# Fitting a nanobody to a Flavobacteriaceae lipid kinase

A surface that mixes oily side chains, charges and exposed backbone is an awkward thing to bind. Covering the oily parts is favorable, but every polar group covered along with them loses its water and needs a new partner. That is the problem posed by this site, a stretch of helices, strands and loops on a diacylglycerol/lipid kinase family protein from Flavobacteriaceae.

The target, which may be a single domain of the protein: MDISWFLIVNPTAGNGKFDEKWKKIQAHLKNQKISYSFALTAHSKHEVTLAQQAINKGFTHIISVGGDGTLHHVINGIMTQNFIPTSKITVGVIPLGTGNDWIKTYGIS

The starting binder, a 118-residue nanobody: EVQLQASGGGLVQPGGSLRLSCAASGITISGVHLSWYRQAPGKQREVVATIHSSGSTFYQDSVEGRFTISRDMAKNTVYLQMNSLKPEDTAVYFCNAFRVGYGFEDYWGQGTQVTVSS

Backbone model:
């Protein structure tokens, strides 16, 4: 069964190289045949709202794309909603920091 | 203008079945995510099932194994097959289509009442 991932993407991350990094991330996801949707954050703490909206719509696999602040707000959104038990939600991380960062996934319970 | 026309609600006995339909116009359903929500009296609207644009599905725990979301691209219609209905499934059911970008772009249909009672 295919999993549909929801990516919450902070376009202000990546040290001024967001466009380049984001293109590479999307190419990698497509090469791995990962089904995904994404939303770009438009302001501070938008990740909280986007995470809760995504969960309300039946996304159970959320990826934070950005830095530690982006992840912090995504987690906050997941932990403060009550639409779907957090035990059913998986969080992944794609840092827009330096170098060879890779997706990490976590179960939330 | 995007319109979602939900139908198929009604009164049914426990253990019965209903099939909800939601015909879309002004939007092609193959490119969007589609959901059914329900709202019981005095409760928040809650997601029941979603079919993502990829075709992958989500079901709320209380309906998994009993309800099936599906879509017919040729008819531009999304369905909810509801089997083994329980009194707890009594609610107004709404269909929703959404796109994702800088946020969520939602389109909502009007509700259709489902009542499960003997």
């Amino acid at each position: 069964m295919d999993i549909s991932w929801f990516l919450i993407v902070n376009p202000t991350a990546g040290n001024g190289k967001f466009d380049e990094k984001w293109k590479k991330i999307q190419a990698h996801l497509k090469n791995q045949k990962i089904s995904y949707s994404f939303a770009l954050t438009a302001h501070s703490k938008h990740e909280v709202t986007l995470a809760q909206q995504a969960i309300n719509k039946g996304f159970t696999h959320i990826i934070s794309v950005g830095g530690d602040g982006t992840l912090h707000h995504v987690i906050n959104g997941i932990m403060t909603q009550n639409f779907i038990p957090t035990s059913k939600i998986t969080v992944g991380v794609i840092p827009l920091g330096t170098g060879n960062d890779w997706i990490k996934t976590y179960g939330i319970s | 203008e995007v319109q979602l026309q939900a139908s198929g609600g009604g009164l049914v006995q426990p253990g019965g079945s209903l099939r909800l339909s939601c015909a879309a116009s002004g939007i092609t359903i193959s490119g969007v995510h589609l959901s059914w929500y329900r709202q019981a009296p005095g409760k928040q609207r809650e997601v029941v099932a979603t079919i993502h644009s990829s075709g992958s599905t989500f079901y709320q725990d209380s309906v998994e194994g009993r309800f099936t979301i599906s879509r017919d691209m040729a008819k531009n219609t999304v369905y909810l097959q509801m089997n083994s209905l329980k009194p707890e499934d009594t609610a107004v059911y709404f269909c929703n289509a959404f796109r994702v970008g800088y946020g969520f772009e939602d389109y909502w249909g009007q509700g259709t009442q489902v009542t499960v009672s003997s």

Every structure here is modeled, and every statement about binding is a prediction from those models, with nothing measured. Numbering runs sequentially along each chain and follows no antibody scheme. Swaps are always in the binder, and each variant is compared with the reference, the best design up to that point.

1. First up is F104G, in CDR3. Predicted verdict: a large loss. The phenylalanine lies against the target's F6, L50, Q53, A54 and K57, whereas glycine only grazes its A39. The binder shifts, and positions 58, 61 and 100 give up contacts too. Removing the ring probably leaves a largely hydrophobic patch uncovered, with nothing else in this design to fill it.

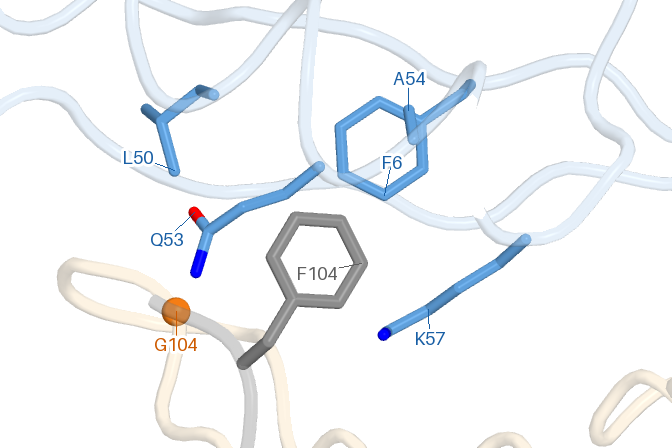
F104G beside target F6, L50, Q53, A54 and K57, with the old side chain gray, the new one orange and target residues blue. Here and below, any dashes link polar atoms that lie close in one sampled model; some don't hold up in repeat predictions, and the text doesn't count them.

2. Our model suggests that F58G with F98K greatly hinders recognition of the target. In the reference, CDR2's F58 covers target G58, T60 and I84, and CDR3's F98 rests on target K57 and F59. The variant has no reliable pose to inspect. Losing two rings and putting a positive charge near K57 could both hurt, but their effects cannot be separated.

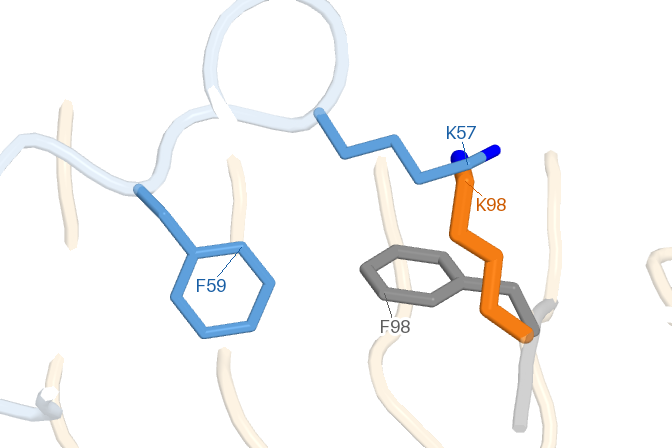
F98K near target K57 and F59, with the variant laid onto the reference pose.

3. With F58L and F98Y, the modeled complex seems about as tightly bound. Leucine only brushes target D2, G58 and F59, and tyrosine keeps the contact with target K57 but drops F59. Hydrogen bonds to the target's S35 and S37 disappear, while binder N96 gains one to K57 and binder Q44 reaches target F83. The gains and losses may simply cancel, and the reference stays.

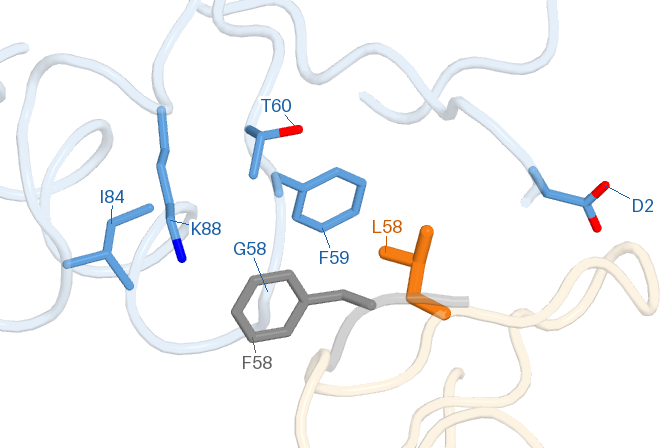
F58L among target D2, G58, F59, T60, I84 and K88.

4. Where H33Y and F98I are made, predicted affinity falls steeply. CDR1's H33 normally hydrogen-bonds to target S37, and F98 lays its flat face over target K57 and F59. A longer tyrosine might crowd the first spot, and a branched isoleucine might fit the second poorly. With no dependable pose for the variant, both ideas remain guesses.

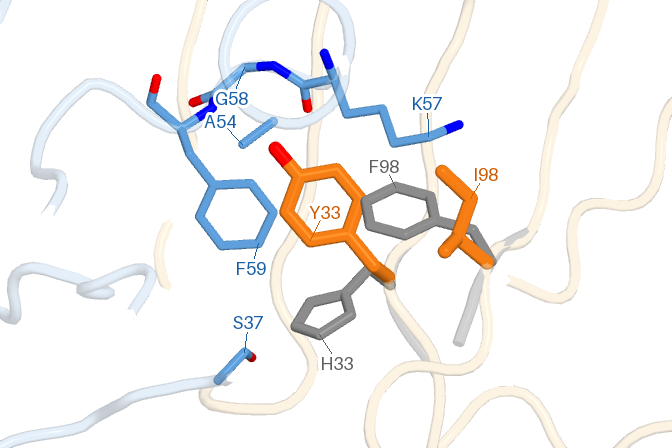
H33Y and F98I near target S37, A54, K57, G58 and F59, with the variant laid onto the reference pose.

5. Next come S54K and S56R, both in CDR2. Predicted verdict: a heavy loss. Binder S54 hydrogen-bonds to target S35, and the lysine keeps only a packing contact there. Binder S56 touches target D2, but the arginine settles against the target's I3 and S4 and makes no salt bridge with D2. Burying two long, charged side chains without partners is a plausible cost.

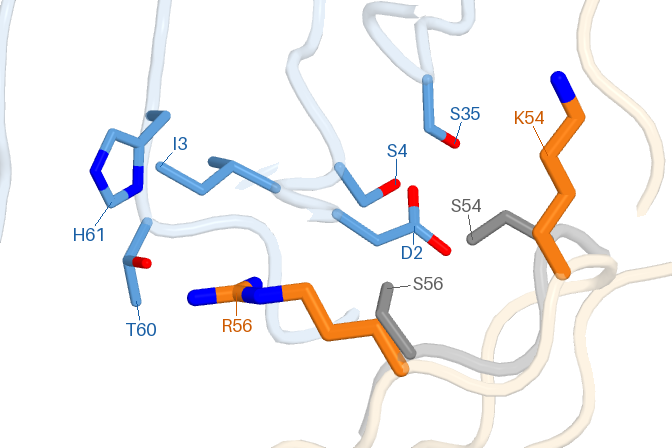
S54K and S56R beside target D2, I3, S4, S35, T60 and H61.

6. Our model suggests that S35K with F104M severely weakens recognition. The binder's S35, in CDR1, sits just within reach of target K57, so a lysine there could bring like charges together. Methionine, meanwhile, replaces the ring on the target's F6 and L50 with a flexible chain. The variant finds no convincing placement, and neither swap can be singled out.

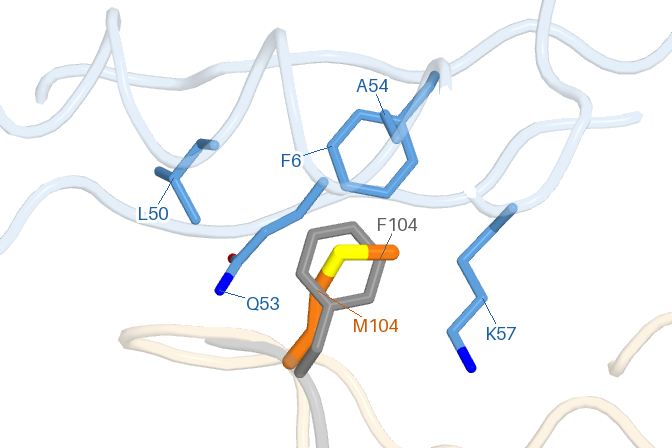
F104M beside target F6, L50, Q53, A54 and K57.

7. With G101I and D106E in CDR3, the predicted complex seems roughly as tightly bound. Glutamate preserves the aspartate's salt bridge to target K57. Isoleucine loses the glycine's backbone hydrogen bond to target L40 and finds no lasting contact of its own. New bonds from binder H52 and Q60 to the target backbone at G58 and F83 may offset this and other losses. The reference is unchanged.

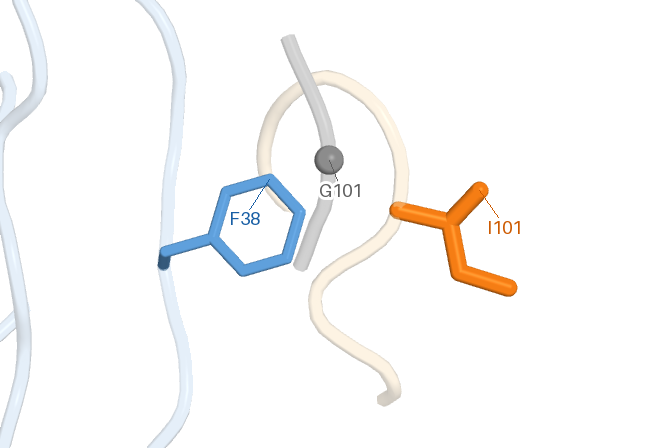
G101I beside target F38.

8. Where F58H is made alone, computed affinity drops sharply. Histidine still meets target G58 and T60 but no longer reaches I84. The hydrogen bond from binder Y37 to the target's N56 side chain also goes, as does the packing of binder D61 against target K88. A smaller, more polar ring is probably a poor cover for this patch.

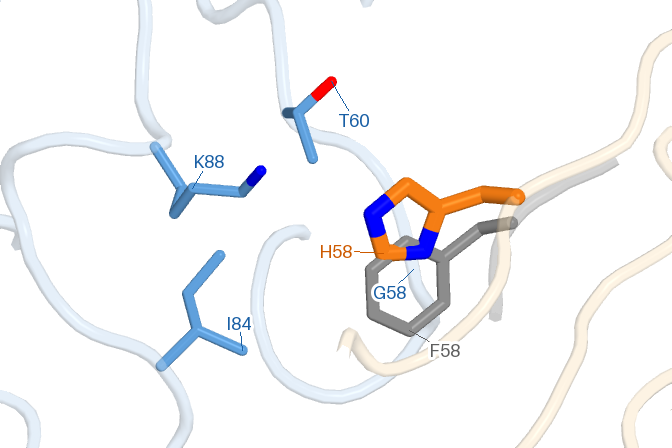
F58H beside target G58, T60, I84 and K88.

9. The same position now takes F58V. Predicted verdict: a clear loss, though milder than with histidine. Valine just skims target G58 and leaves T60 and I84 behind. It is hydrophobic but apparently too short to span the patch. Reach cannot be the whole story, since histidine touches more and fares worse, so polarity may carry its own penalty.

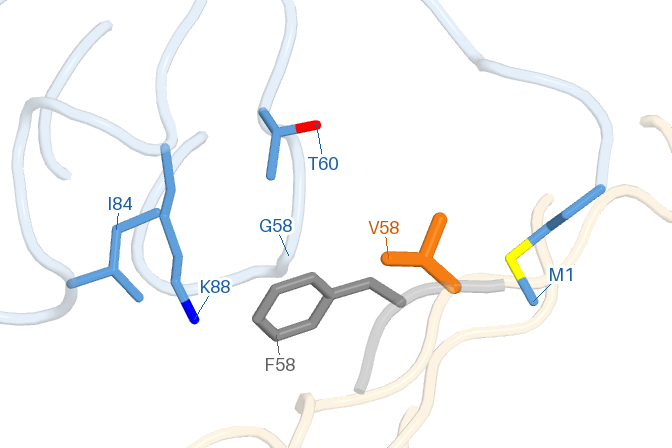
F58V among target M1, G58, T60, I84 and K88.

10. Our model suggests that F98E with V100M badly impairs recognition. These CDR3 positions normally cover neighboring ground, F98 on target K57 and F59, and V100 on target F6 and A39. Glutamate could in principle pair with the lysine, but it gives up the aromatic surface, and methionine needs more room than valine. The pose is too uncertain to say which matters.

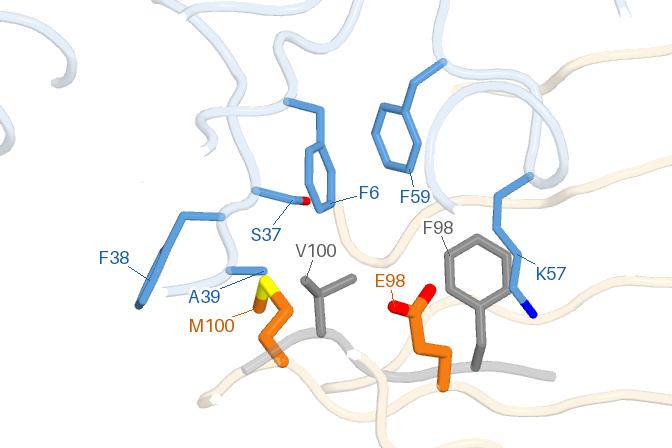
F98E and V100M near target F6, S37, F38, A39, K57 and F59.

11. With V100T, the modeled complex seems more tightly bound. Threonine has nearly the shape of valine, with a hydroxyl in place of one methyl. It stays against target F6, lets go of A39 and hydrogen-bonds to the backbone of F38. Binder G101 adds a backbone bond to F38 too, although binder S54 loses its bond to target S35. Satisfying the exposed edge of this strand likely explains the gain, and the variant becomes the reference.

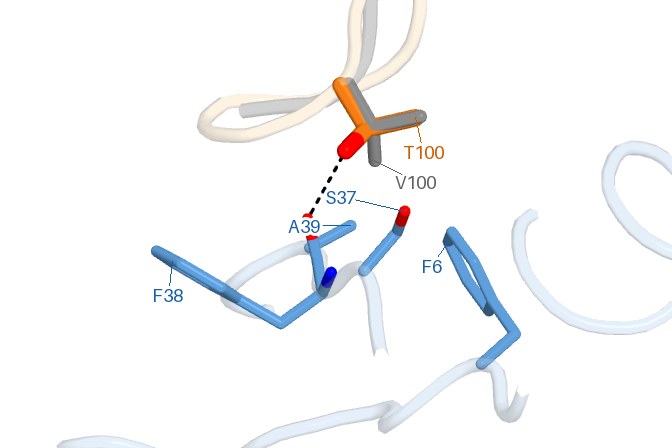
V100T beside target F6, S37, F38 and A39.

12. Where F104I is made on the new reference, predicted affinity slips. Isoleucine retains target F6, L50, Q53 and K57 but misses A54, and binder D61 stops resting against target K88. A branched hydrophobe seems to replace the ring only in part, so F104 stays.

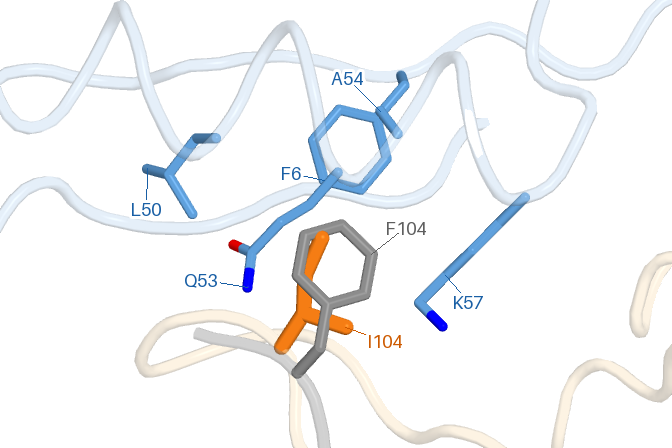
F104I beside target F6, L50, Q53, A54 and K57.

13. Now S35T is paired with F58Y. Predicted verdict: a gain. Threonine turns the serine's slight contact with target K57 into a hydrogen bond to its backbone, and tyrosine covers target G58, T60 and I84 as phenylalanine did. Binder Y37 moves a hydrogen bond from target N56 to K57, while binder G101 loses its bond to target L40. A closer fit around K57 may be the benefit, though neither swap is isolated. Both are carried forward.

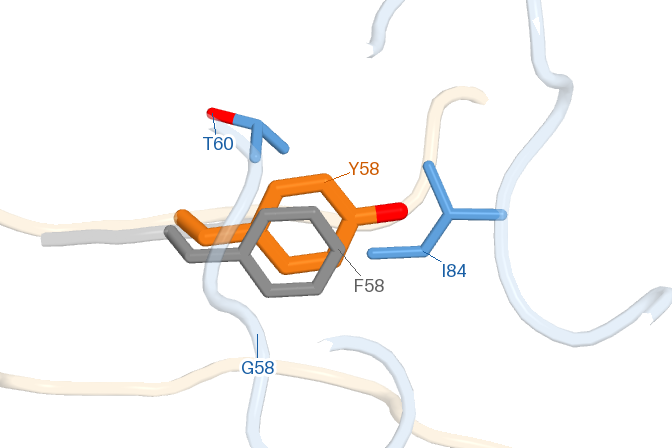
F58Y beside target G58, T60 and I84.

14. Our model suggests that T100V, a return to valine, strongly hinders recognition. Valine touches target F6, but both hydrogen bonds to the backbone of target F38 vanish, the threonine's own and that of binder G101. This mirrors variant 11 in a different background and supports the idea that the hydroxyl helps seat the loop along the strand.

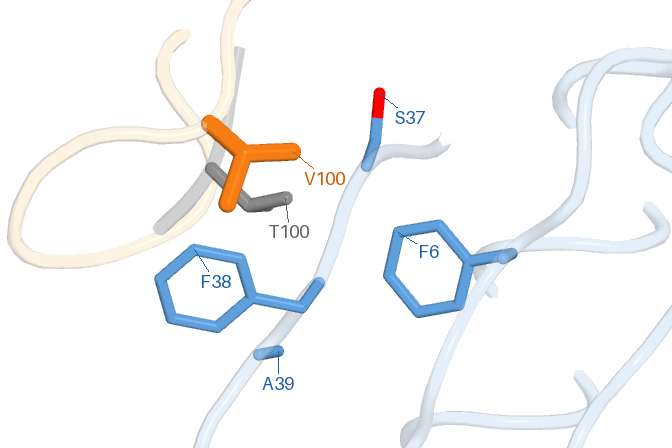
T100V beside target F6, S37, F38 and A39.

15. With Y102E and F104I, the computed complex seems about as tightly bound. CDR3's Y102 hydrogen-bonds to target W22 and lies against F38 and L40, none of which glutamate holds. By now binder F104 leans only on target Q53, and isoleucine lightly touches that residue and L50. The ring's reduced role may explain why F104I is tolerated here, but the contacts do not explain why losing the tyrosine costs so little. Neither swap is kept.

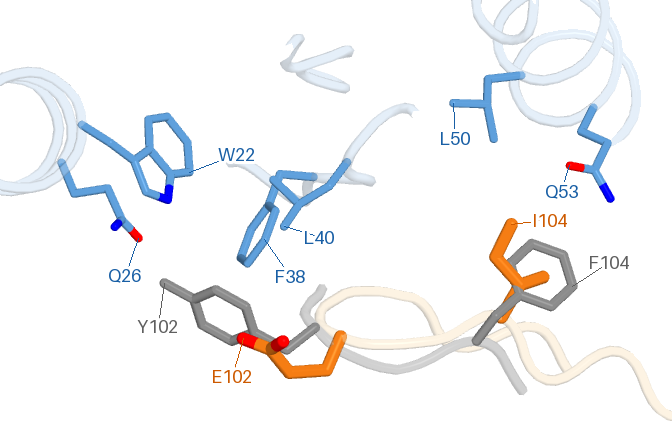
Y102E and F104I near target W22, Q26, F38, L40, L50 and Q53.

16. Where G101I is made alone, predicted affinity plunges. The glycine's backbone bond to target F38 gives way to a glancing contact, and binder Y37, H52 and N96 lose hydrogen bonds around target K57 and G58. Glycine probably lets the loop approach the strand closely. The swap was tolerated in variant 7, but there it came with D106E and the bond to F38 had yet to form.

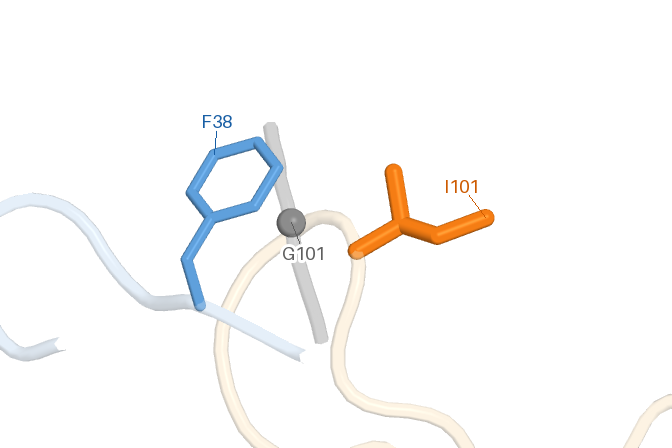
G101I beside target F38.

17. The next pair is T35S and H52Y. Predicted verdict: neutral. In CDR2, tyrosine reproduces the histidine's contacts with target S4 and F59 and its bond to the backbone of G58. Serine gives up the threonine's bond to target K57, while hydrogen bonds to the target's N56, S35 and L40 return elsewhere. This looks like an even trade, and the reference stands.

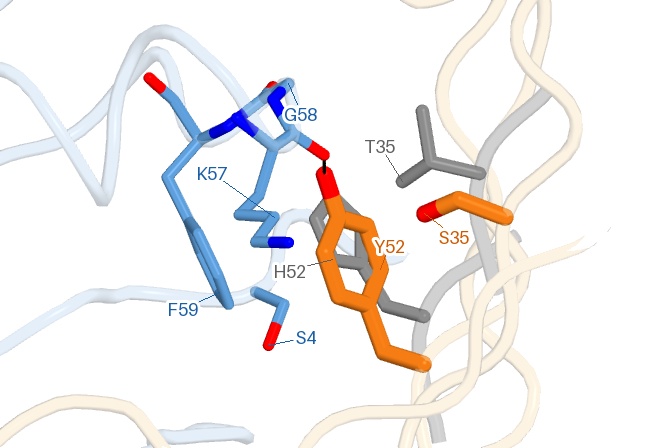
T35S and H52Y near target S4, K57, G58 and F59.

18. Our model suggests that F98W with F104Q enhances recognition. Tryptophan keeps the phenylalanine's contacts with target F6, K57 and F59 and extends to Q53 and A54, ground that binder F104 covered at the start. Glutamine rests lightly near target A39, H46, L50 and Q53, and binder T35 loses its bond to K57. The larger ring may free position 104 to be polar, though the swaps are only tested together. This becomes the reference.

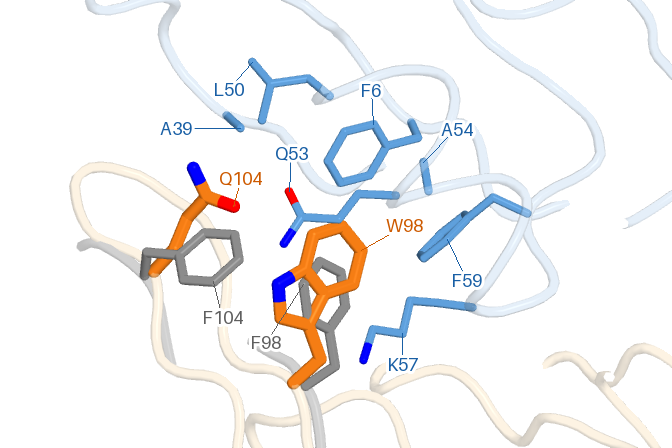
F98W and F104Q among target F6, A39, L50, Q53, A54, K57 and F59.

19. With S54I and N96V, the modeled complex seems much more loosely bound. Isoleucine presses against target S4 and S35, which the serine only grazed. At the base of CDR3, valine cannot make the asparagine's hydrogen bond to target K57. Both swaps put oily groups beside polar ones, and either could be responsible. The reference keeps S54 and N96.

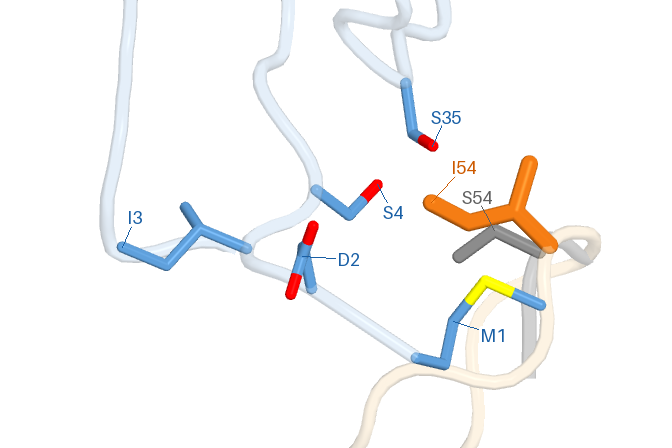
S54I beside target M1, D2, I3, S4 and S35.

The best design overall is variant 18, which carries S35T, F58Y, F98W, V100T and F104Q and is predicted to bind far better than the start.

Its sequence: EVQLQASGGGLVQPGGSLRLSCAASGITISGVHLTWYRQAPGKQREVVATIHSSGSTYYQDSVEGRFTISRDMAKNTVYLQMNSLKPEDTAVYFCNAWRTGYGQEDYWGQGTQVTVSS

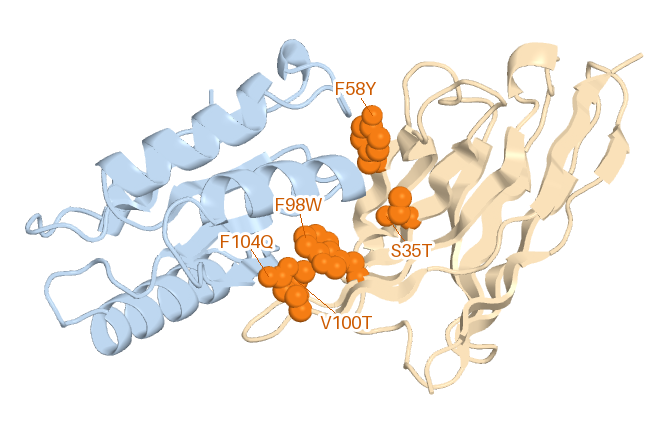
The whole final complex, with the target pale blue, the binder pale orange and the side chains that differ from the start as orange spheres.

So what does this target want? The predictions favor aromatic cover on two patches. At binder position 98, tryptophan spans target F6, Q53, A54, K57 and F59, and with it a glutamine will do at 104, where trimming the original ring alone is costly. At position 58, phenylalanine or tyrosine bridges target G58, T60 and I84.

Around those rings, the models favor well-placed polar groups. Threonine at 100 and glycine at 101 suit the strand at target F38. The threonine has the clearest single-swap support, although its own hydrogen bond is absent from the final model and the glycine's persists. Target K57 takes a salt bridge from binder D106, a hydrogen bond from N96 and a backbone bond from T50. Binder H33, Y37, H52 and D61 complete the network at target S37, N56, G58 and K88, while Y102 makes several contacts but appears replaceable.

The predictions argue against histidine or valine at 58, valine at 100, and a bulky residue at 101 once the loop pairs with F38. Less certainly, since these swaps only come in pairs, they also disfavor a non-aromatic residue at 98, lysine at 35, valine at 96 and large side chains at 54 and 56.